Antibody design against Solenopsis venom allergen 2

The target is venom allergen 2 from Solenopsis, or possibly one domain of it: MKSFVLATCLLGFAQIIYADNKELKIIRKDVAECLRTLPKCGNQPDDPLARVDVWHCAMAKRGVYDNPDPAVIKERSMKMCTKIITDPANVENCKKVASRCVDRETQGPKSNRQKAVNIIGCALRAGVAETTVLARKK

The starting antibody Fv, with its heavy chain (HC) and light chain (LC) each numbered sequentially: VH: EVQLVQSGAEVKKPGSSVKVSCKASGGNFLSLTINWVRQAPGQGLEWMGGILVLFGVANYAQKFQGRVTITADESTSTAYMELSSLRSEDTAVYFCARGLIKKIRVLDIWGQGTMVTVSS VL: QSVLTQPPSASGTPGLRVTISCSGSSSKIRRSGFNWYQHLPGTAPKLLIHSNNKRPSGVPDRFSGSKSGTSASLAISGLQSEDEADYYCAAWDSSLNEIVFGGGTKLTVL

Computed backbone of the complex, before any changes:
């Protein structure tokens, strides 16, 4: 009884810390590089995490859009959810949003780049950026 | 909650450089921007630049571009402003001030100021 | 090169109301807001008002701000002797990508 309860608690700890300092350092570096290289426009949002172009650039660096097949984009987007979000309920919501946004935004005749941009816009409107390890309180 | 404590006054010769530190205590350093604002004698406040600490990305006022470097050290919760090629016109009190990543242009907490005197 | 114009001085009588104006000369001033700072020489500046009319915690409610077009106003009611200070408006200039300060107003309490 005592050994089983202890093992269950340790597994819960491991689950909670899934998105660790290594993944945080990678995404911070990718976003920083995107911020340095993307054009400055005078009317862009103050919050860099509200910018579609920033997230698109960062996710593209991770290879999310290298294969234009919607099934591959969906799989890679869902994998990113586990890397940049620590709370398990928020990970599952991120996966549901990614699936819905890929299905919605890959229909029709738009270019692969525009589809990728639209997928990011869909996810930002759903509030996924607020659940990532990059989100900070005021 | 958050306090900003700056390094002490400095006397510098023309042509040299100065590096002023700004140590943050309390709160979450990564959630901040650190901005540098100066006031020359008899003059108003003048923004020099700022850094998004989480990303290490600095932005500079055009007037200081090429002479100012703003950095942040996460391990010591300290931001730095370095001004090079000093002239007598650079004599001023230099303040650091924080903004939040979602309100980066609102400077709600200020350091005590660092007097930098540039003279021969 | 200030794009924000303030009167260089203002005066008021204890217990009464004074206003300090701040006029933007460019439509490029970001509409998200004007901020106001109080600066007692020898001390650090203090945020009084952000986003045109919002007071941070700890700022007395006798300080208020408003905006009309590209102009802003700071009002101080129930004026007290410790309100004698320099007051700066500030905004974001989107064409420069810079925080810009007004020239400052020296308030004297008579």
């Amino acid at each position: 009884m005592k050994s089983f309860v202890l093992a269950t608690c340790l597994l819960g700890f491991a689950q909670i810390i899934y998105a660790d300092n290594k993944e945080l350092k990678i995404i911070r570096k990718d976003v920083a590089e995107c911020l340095r290289t993307l054009p400055k426009c005078g009317n862009q949002p103050d919050d860099p995490l509200a910018r579609v172009d920033v997230w698109h650039c960062a996710m593209a660096k991770r290879g999310v859009y290298d294969n234009p097949d919607p099934a591959v984009i969906k799989e890679r987007s869902m994998k990113m959810c586990t890397k940049i979000i620590t709370d398990p309920a928020n990970v599952e919501n991120c996966k549901k949003v990614a699936s819905r946004c890929v299905d919605r935004e890959t229909q029709g005749p738009k270019s692969n780049r525009q589809k990728a941009v639209n997928i990011i816009g869909c996810a930002l409107r759903a509030g996924v950026a607020e659940t990532t390890v990059l989100a900070r309180k005021k | 909650e958050v306090q900003l404590v700056q390094s002490g006054a400095e006397v510098k010769k023309p042509g040299s450089s100065v590096k002023v530190s700004c140590k943050a205590s309390g709160g979450n350093f990564l959630s901040l921007t650190i901005n540098w604002v100066r006031q020359a004698p008899g003059q108003g406040l003048e923004w020099m630049g700022g850094i998004l600490v989480l990303f290490g990305v600095a932005n500079y006022a055009q007037k200081f571009q090429g002479r100012v470097t703003i950095t942040a050290d996460e391990s010591t919760s300290t931001a730095y402003m370095e001004l090079s090629s000093l002239r007598s016109e650079d004599t001023a009190v230099y303040f650091c001030a924080r903004g939040l990543i979602k309100k980066i242009r609102v400077l709600d907490i200020w350091g005590q100021g660092t007097m930098v005197t540039v003279s021969s | 090169q200030s794009v924000l114009t303030q009167p260089p001085s203002a005066s008021g009588t204890p217990g009464l109301r004074v206003t300090i104006s701040c006029s933007g000369s460019s439509s490029k001033i970001r509409r998200s807001g004007f901020n106001w700072y109080q600066h007692l020489p020898g001390t650090a500046p203090k945020l009084l008002i952000h986003s045109n009319n919002k007071r941070p915690s700890g700022v007395p409610d006798r300080f208020s701000g408003s905006k009309s077009g590209t102009s802003a106003s700071l009002a101080i009611s129930g004026l007290q002797s410790e309100d004698e200070a320099d007051y700066y408006c500030a905004a974001w200039d989107s064409s420069l990508n810079e925080i810009v300060f007004g020239g400052g107003t020296k308030l004297t309490v008579l």

Every structure and outcome here is a computed prediction, and none has been measured in a lab.

Trial 1. What does HC I104P, in CDR-H3, do to the starting design? Result: predicted affinity increases. Proline lies against target Asp46 just as isoleucine does, while nearby HC Lys102 adds a salt bridge to target Asp47. Proline restricts the backbone, so it may hold the loop in a shape that presents the lysine to this acidic patch. This variant becomes the template for further changes.

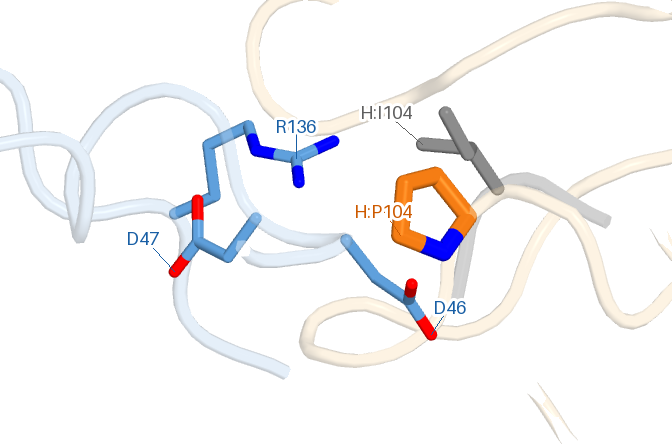
HC I104P near target Asp46, Asp47 and Arg136, with the old side chain in gray, the new one in orange and target residues in blue. The close-ups each come from a single predicted structure, whose polar contacts are dashed; the description keeps to bonds found in a majority of the models.

Trial 2. How does HC F55V/G56E, in CDR-H2, compare with the template? Result: it underperforms badly in silico. In the template, HC Phe55 covers a largely nonpolar patch formed by target Arg28, Val31, Ala32, Leu35, Leu49 and Leu134, and the backbone of HC Gly56 hydrogen bonds to target Arg36. The variant cannot be placed reliably on the target. Valine may be too small for the patch, and glutamate may strain a turn that suits glycine, but the effects cannot be separated. The template stays.

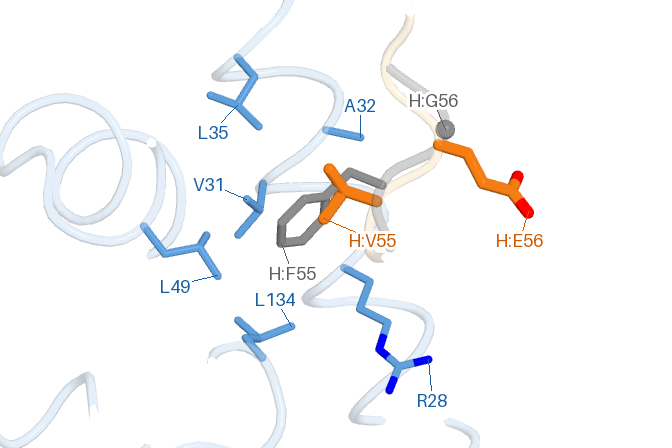
HC F55V/G56E with target Arg28, Val31, Ala32, Leu35, Leu49 and Leu134.

Trial 3. What about HC F55Q/R105G, spanning CDR-H2 and CDR-H3? Result: the calculation strongly disfavors it. Glutamine puts a polar amide in place of the ring that covers the nonpolar patch, and glycine removes the charge with which HC Arg105 pairs with target Asp46. No dependable binding arrangement emerges. Either loss could be responsible, and neither change is kept.

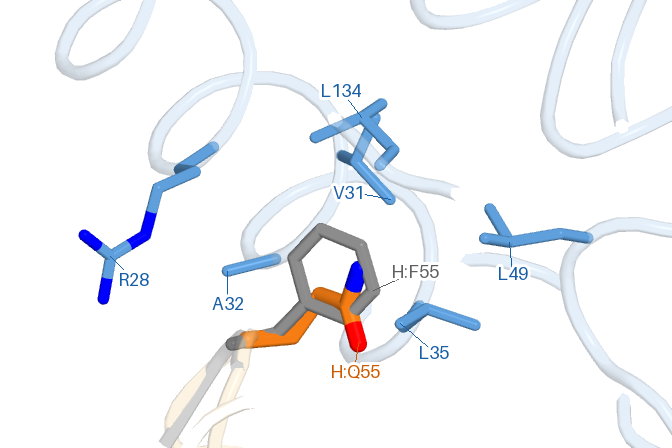
HC F55Q, laid onto the template's pose, with target Arg28, Val31, Ala32, Leu35, Leu49 and Leu134.

Trial 4. What happens with HC V57A alone? Result: predicted affinity decreases sharply. This CDR-H2 valine rests against Ala32, Leu35 and Arg36 on a target helix, whereas alanine only grazes Leu35. The backbone hydrogen bond from HC Gly56 to target Arg36 also disappears. The branched side chain probably both fills space and seats the neighboring backbone against the helix. The template keeps its valine.

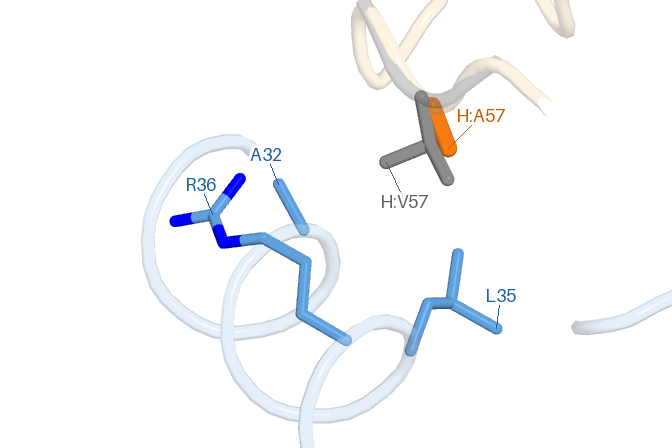
HC V57A with target Ala32, Leu35 and Arg36.

Trial 5. How does HC R105V fare together with N97L in the LC's third CDR? Result: the variant is less likely to bind, by the model. LC residue 97 touches target Lys40 as either asparagine or leucine, but HC Val105 makes no lasting contact where arginine forms a salt bridge with target Asp46. Farther away, HC Ser31 loses target Arg136, and HC Phe55 loses target Leu49 and Leu134. The missing charge pair is a plausible cause, though it is not tested alone. Both changes are dropped.

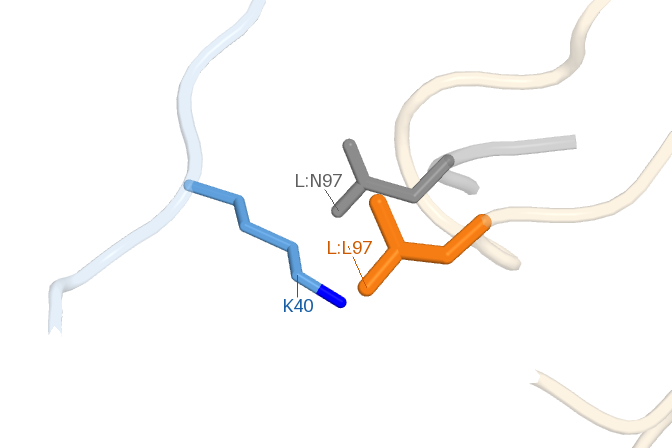
LC N97L with target Lys40.

Trial 6. What is the effect of HC F55G/V57Y? Result: the calculation disfavors it by a wide margin. The template's phenylalanine and valine sit together against target Ala32 and Leu35, while the variant has no trustworthy placement. Glycine would leave the nonpolar patch uncovered, and tyrosine may be too bulky for the valine's space. An aromatic ring two positions along evidently does not make up for the one removed, so the template is unchanged.

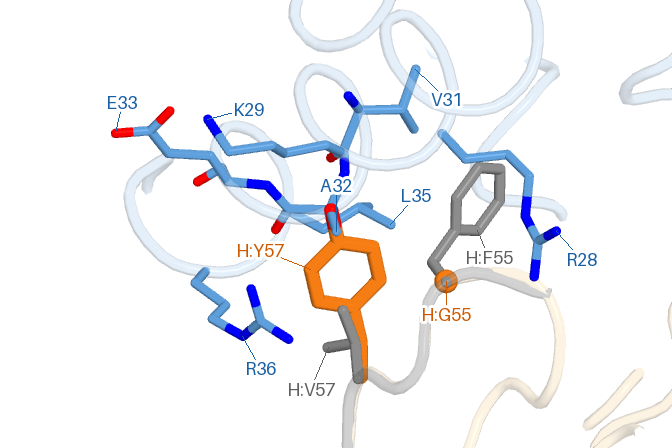
HC F55G/V57Y, laid onto the template's pose, with target Arg28, Lys29, Val31, Ala32, Glu33, Leu35 and Arg36.

Trial 7. How does the CDR-H2 pair HC L52M/F55Y perform? Result: it falls far short of the template in silico. HC Leu52 normally touches target Pro48 and Arg136, and with both changes the model cannot settle on a binding arrangement. Tyrosine retains the ring at HC 55, but its hydroxyl may fit poorly among nonpolar side chains. The more flexible methionine could also be the cause. Neither is carried forward.

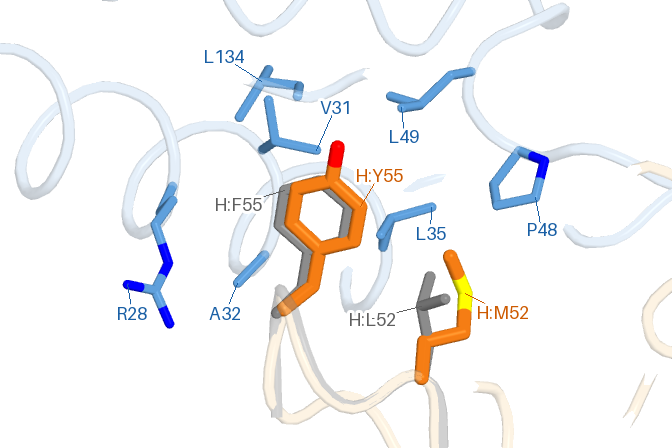
HC L52M/F55Y, laid onto the template's pose, with target Arg28, Val31, Ala32, Leu35, Pro48, Leu49 and Leu134.

Trial 8. What comes of HC I101V with LC S94H, one in each chain's third CDR? Result: predicted affinity is about the same. Valine preserves the isoleucine's backbone hydrogen bond and side-chain contact with target Arg136, and also touches Lys138. The LC serine only brushes target Gly42, whereas histidine lies against it and hydrogen bonds to its backbone. These added contacts bring no clear net gain, and the template stays.

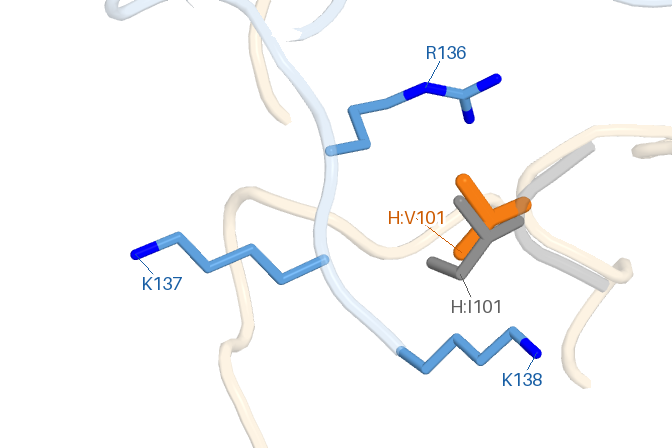
HC I101V with target Arg136, Lys137 and Lys138.

Trial 9. Where does HC L32D/K102T leave the design? Result: it runs roughly level with the template in silico. HC residue 32, in CDR-H1, has no persistent target contact in either form. Threonine gives up the lysine's salt bridges to target Asp47 and Glu130 and simply touches Asp47 and Lys138, while HC Leu54 gains contact with target Arg136. The new contacts or the aspartate's charge might offset the loss, but the reason is unclear. The pair is not adopted.

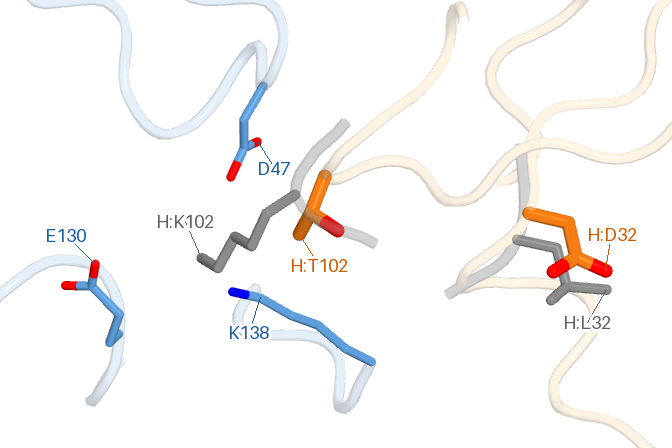
HC L32D/K102T with target Asp47, Glu130 and Lys138.

Trial 10. What does the model make of HC L30A/I101T? Result: predicted affinity decreases. Alanine loses the faint contact between HC Leu30, in CDR-H1, and target Arg28. Threonine makes the same contacts with target Arg136 and Lys138 as the valine of trial 8, and LC Arg31 gains a hydrogen bond to target Asn43. The contacts do little to explain the decline, which could reflect threonine's polarity or the shorter side chain at HC 30. Both changes are set aside.

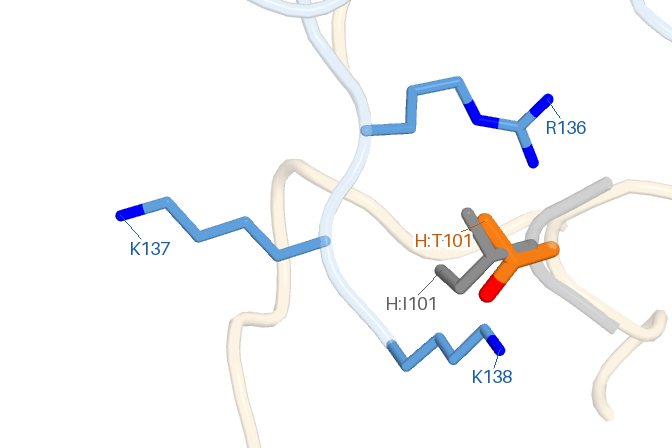
HC I101T with target Arg136, Lys137 and Lys138.

Trial 11. And HC I101D on its own? Result: by the model, it is much less likely to bind. Isoleucine's backbone hydrogen bond and side-chain contact with target Arg136 both vanish, and aspartate finds no stable partner despite the basic residues nearby. Together with the valine and threonine variants, this suggests that the position prefers a branched, nonpolar side chain against the arginine's hydrocarbon stem. Isoleucine remains.

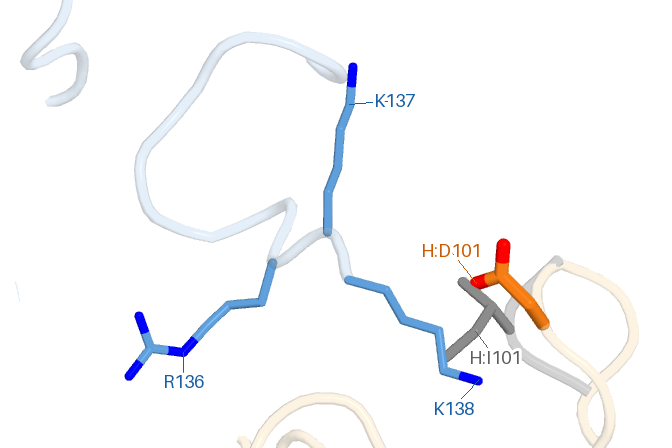
HC I101D with target Arg136, Lys137 and Lys138.

Trial 12. How does HC K102R/V106I, in CDR-H3, compare? Result: it outperforms the template in silico. Arginine retains the salt bridges to target Asp47 and Glu130 and also lies against Asp47 and Leu49, although HC Phe55 loses its own contact with Leu49. Its broad, flat guanidinium group may suit this mix of acidic and nonpolar surface. HC residue 106 stays clear of the target either way, but an indirect contribution is possible. Both changes enter the template.

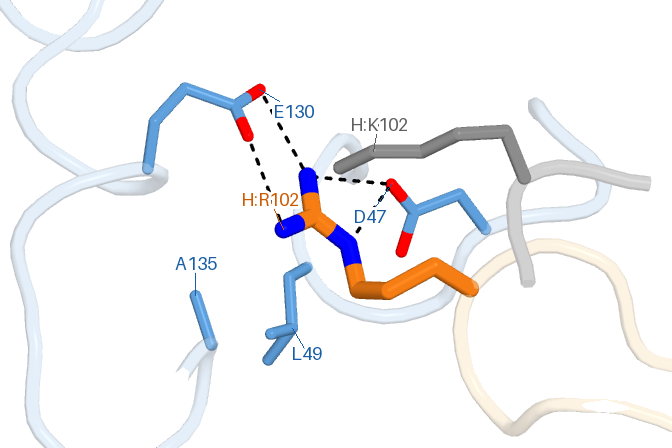
HC K102R with target Asp47, Leu49, Glu130 and Ala135.

Trial 13. What follows from HC N28Y/L32F, in CDR-H1? Result: the calculation favors it. Asparagine only skims target Arg136 and Lys138, while tyrosine rests against Arg136, Lys137 and Lys138. An aromatic ring suits these long basic side chains, offering a flat face to their stems and charged tips. Like leucine, HC Phe32 has no regular target contact, though it might support the loop, so the credit belongs to the pair. This is the new template.

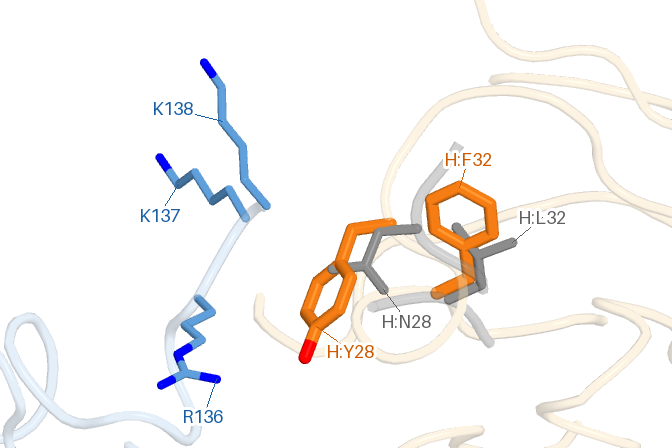
HC N28Y/L32F with target Arg136, Lys137 and Lys138.

Trial 14. What does HC R102T do in this background? Result: predicted affinity drops steeply. Threonine still touches target Asp47 but loses both salt bridges and the Leu49 contact. HC Ile101 picks up target Pro48, yet HC Tyr28 loses target Lys137 and Lys138, and LC Ser94 loses target Gly42. Threonine is tolerated in trial 9, where it replaces lysine and comes with HC L32D, so its cost seems to depend on the surrounding sequence. Here arginine may steady the wider interface, and it stays.

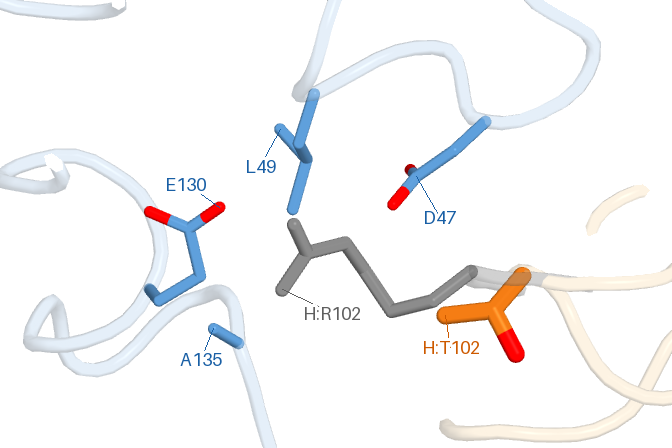
HC R102T with target Asp47, Leu49, Glu130 and Ala135.

The best design is the template from trial 13, carrying HC N28Y/L32F/K102R/I104P/V106I and an unchanged LC. It far outperforms the start in silico, and its interface is modelled with confidence.

Its sequence is: VH: EVQLVQSGAEVKKPGSSVKVSCKASGGYFLSFTINWVRQAPGQGLEWMGGILVLFGVANYAQKFQGRVTITADESTSTAYMELSSLRSEDTAVYFCARGLIRKPRILDIWGQGTMVTVSS VL: QSVLTQPPSASGTPGLRVTISCSGSSSKIRRSGFNWYQHLPGTAPKLLIHSNNKRPSGVPDRFSGSKSGTSASLAISGLQSEDEADYYCAAWDSSLNEIVFGGGTKLTVL

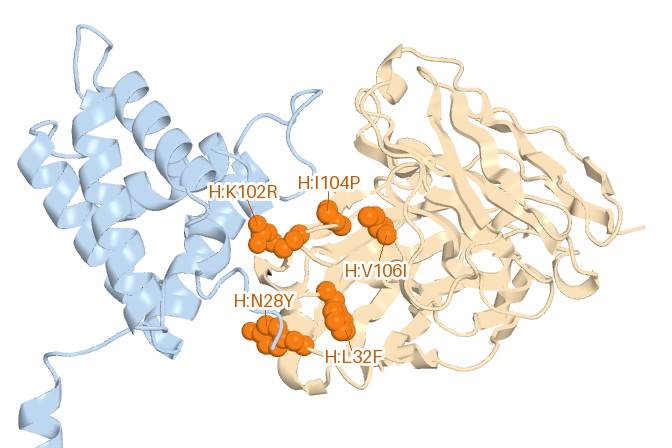
The whole final complex, with the target in pale blue, the binder in pale orange and side chains that differ from the start as orange spheres.

Against this target, the predictions favor a nonpolar CDR-H2 on the helix running from target Arg28 to Arg36. That means phenylalanine at HC 55 and valine at HC 57, with HC Gly56 between them making a backbone hydrogen bond. Framework HC Glu74, never varied here, pairs with target Arg28.

In CDR-H3, they favor positive charge facing the target's acids: arginine at HC 102 for Asp47 and Glu130, and at HC 105 for Asp46, with proline at HC 104 probably shaping the loop. Along the target's basic tail, Arg136 to Lys138, they favor an aromatic ring at HC 28, introduced together with HC Phe32, and a branched, nonpolar residue at HC 101. The LC contributes modestly, near target Lys40 and Gly42.

The clearest changes to avoid, each strongly disfavored on its own, are alanine at HC 57, aspartate at HC 101 and threonine in place of HC Arg102. Every variant replacing HC Phe55 or HC Arg105 also underperforms in silico, though always with a second change present.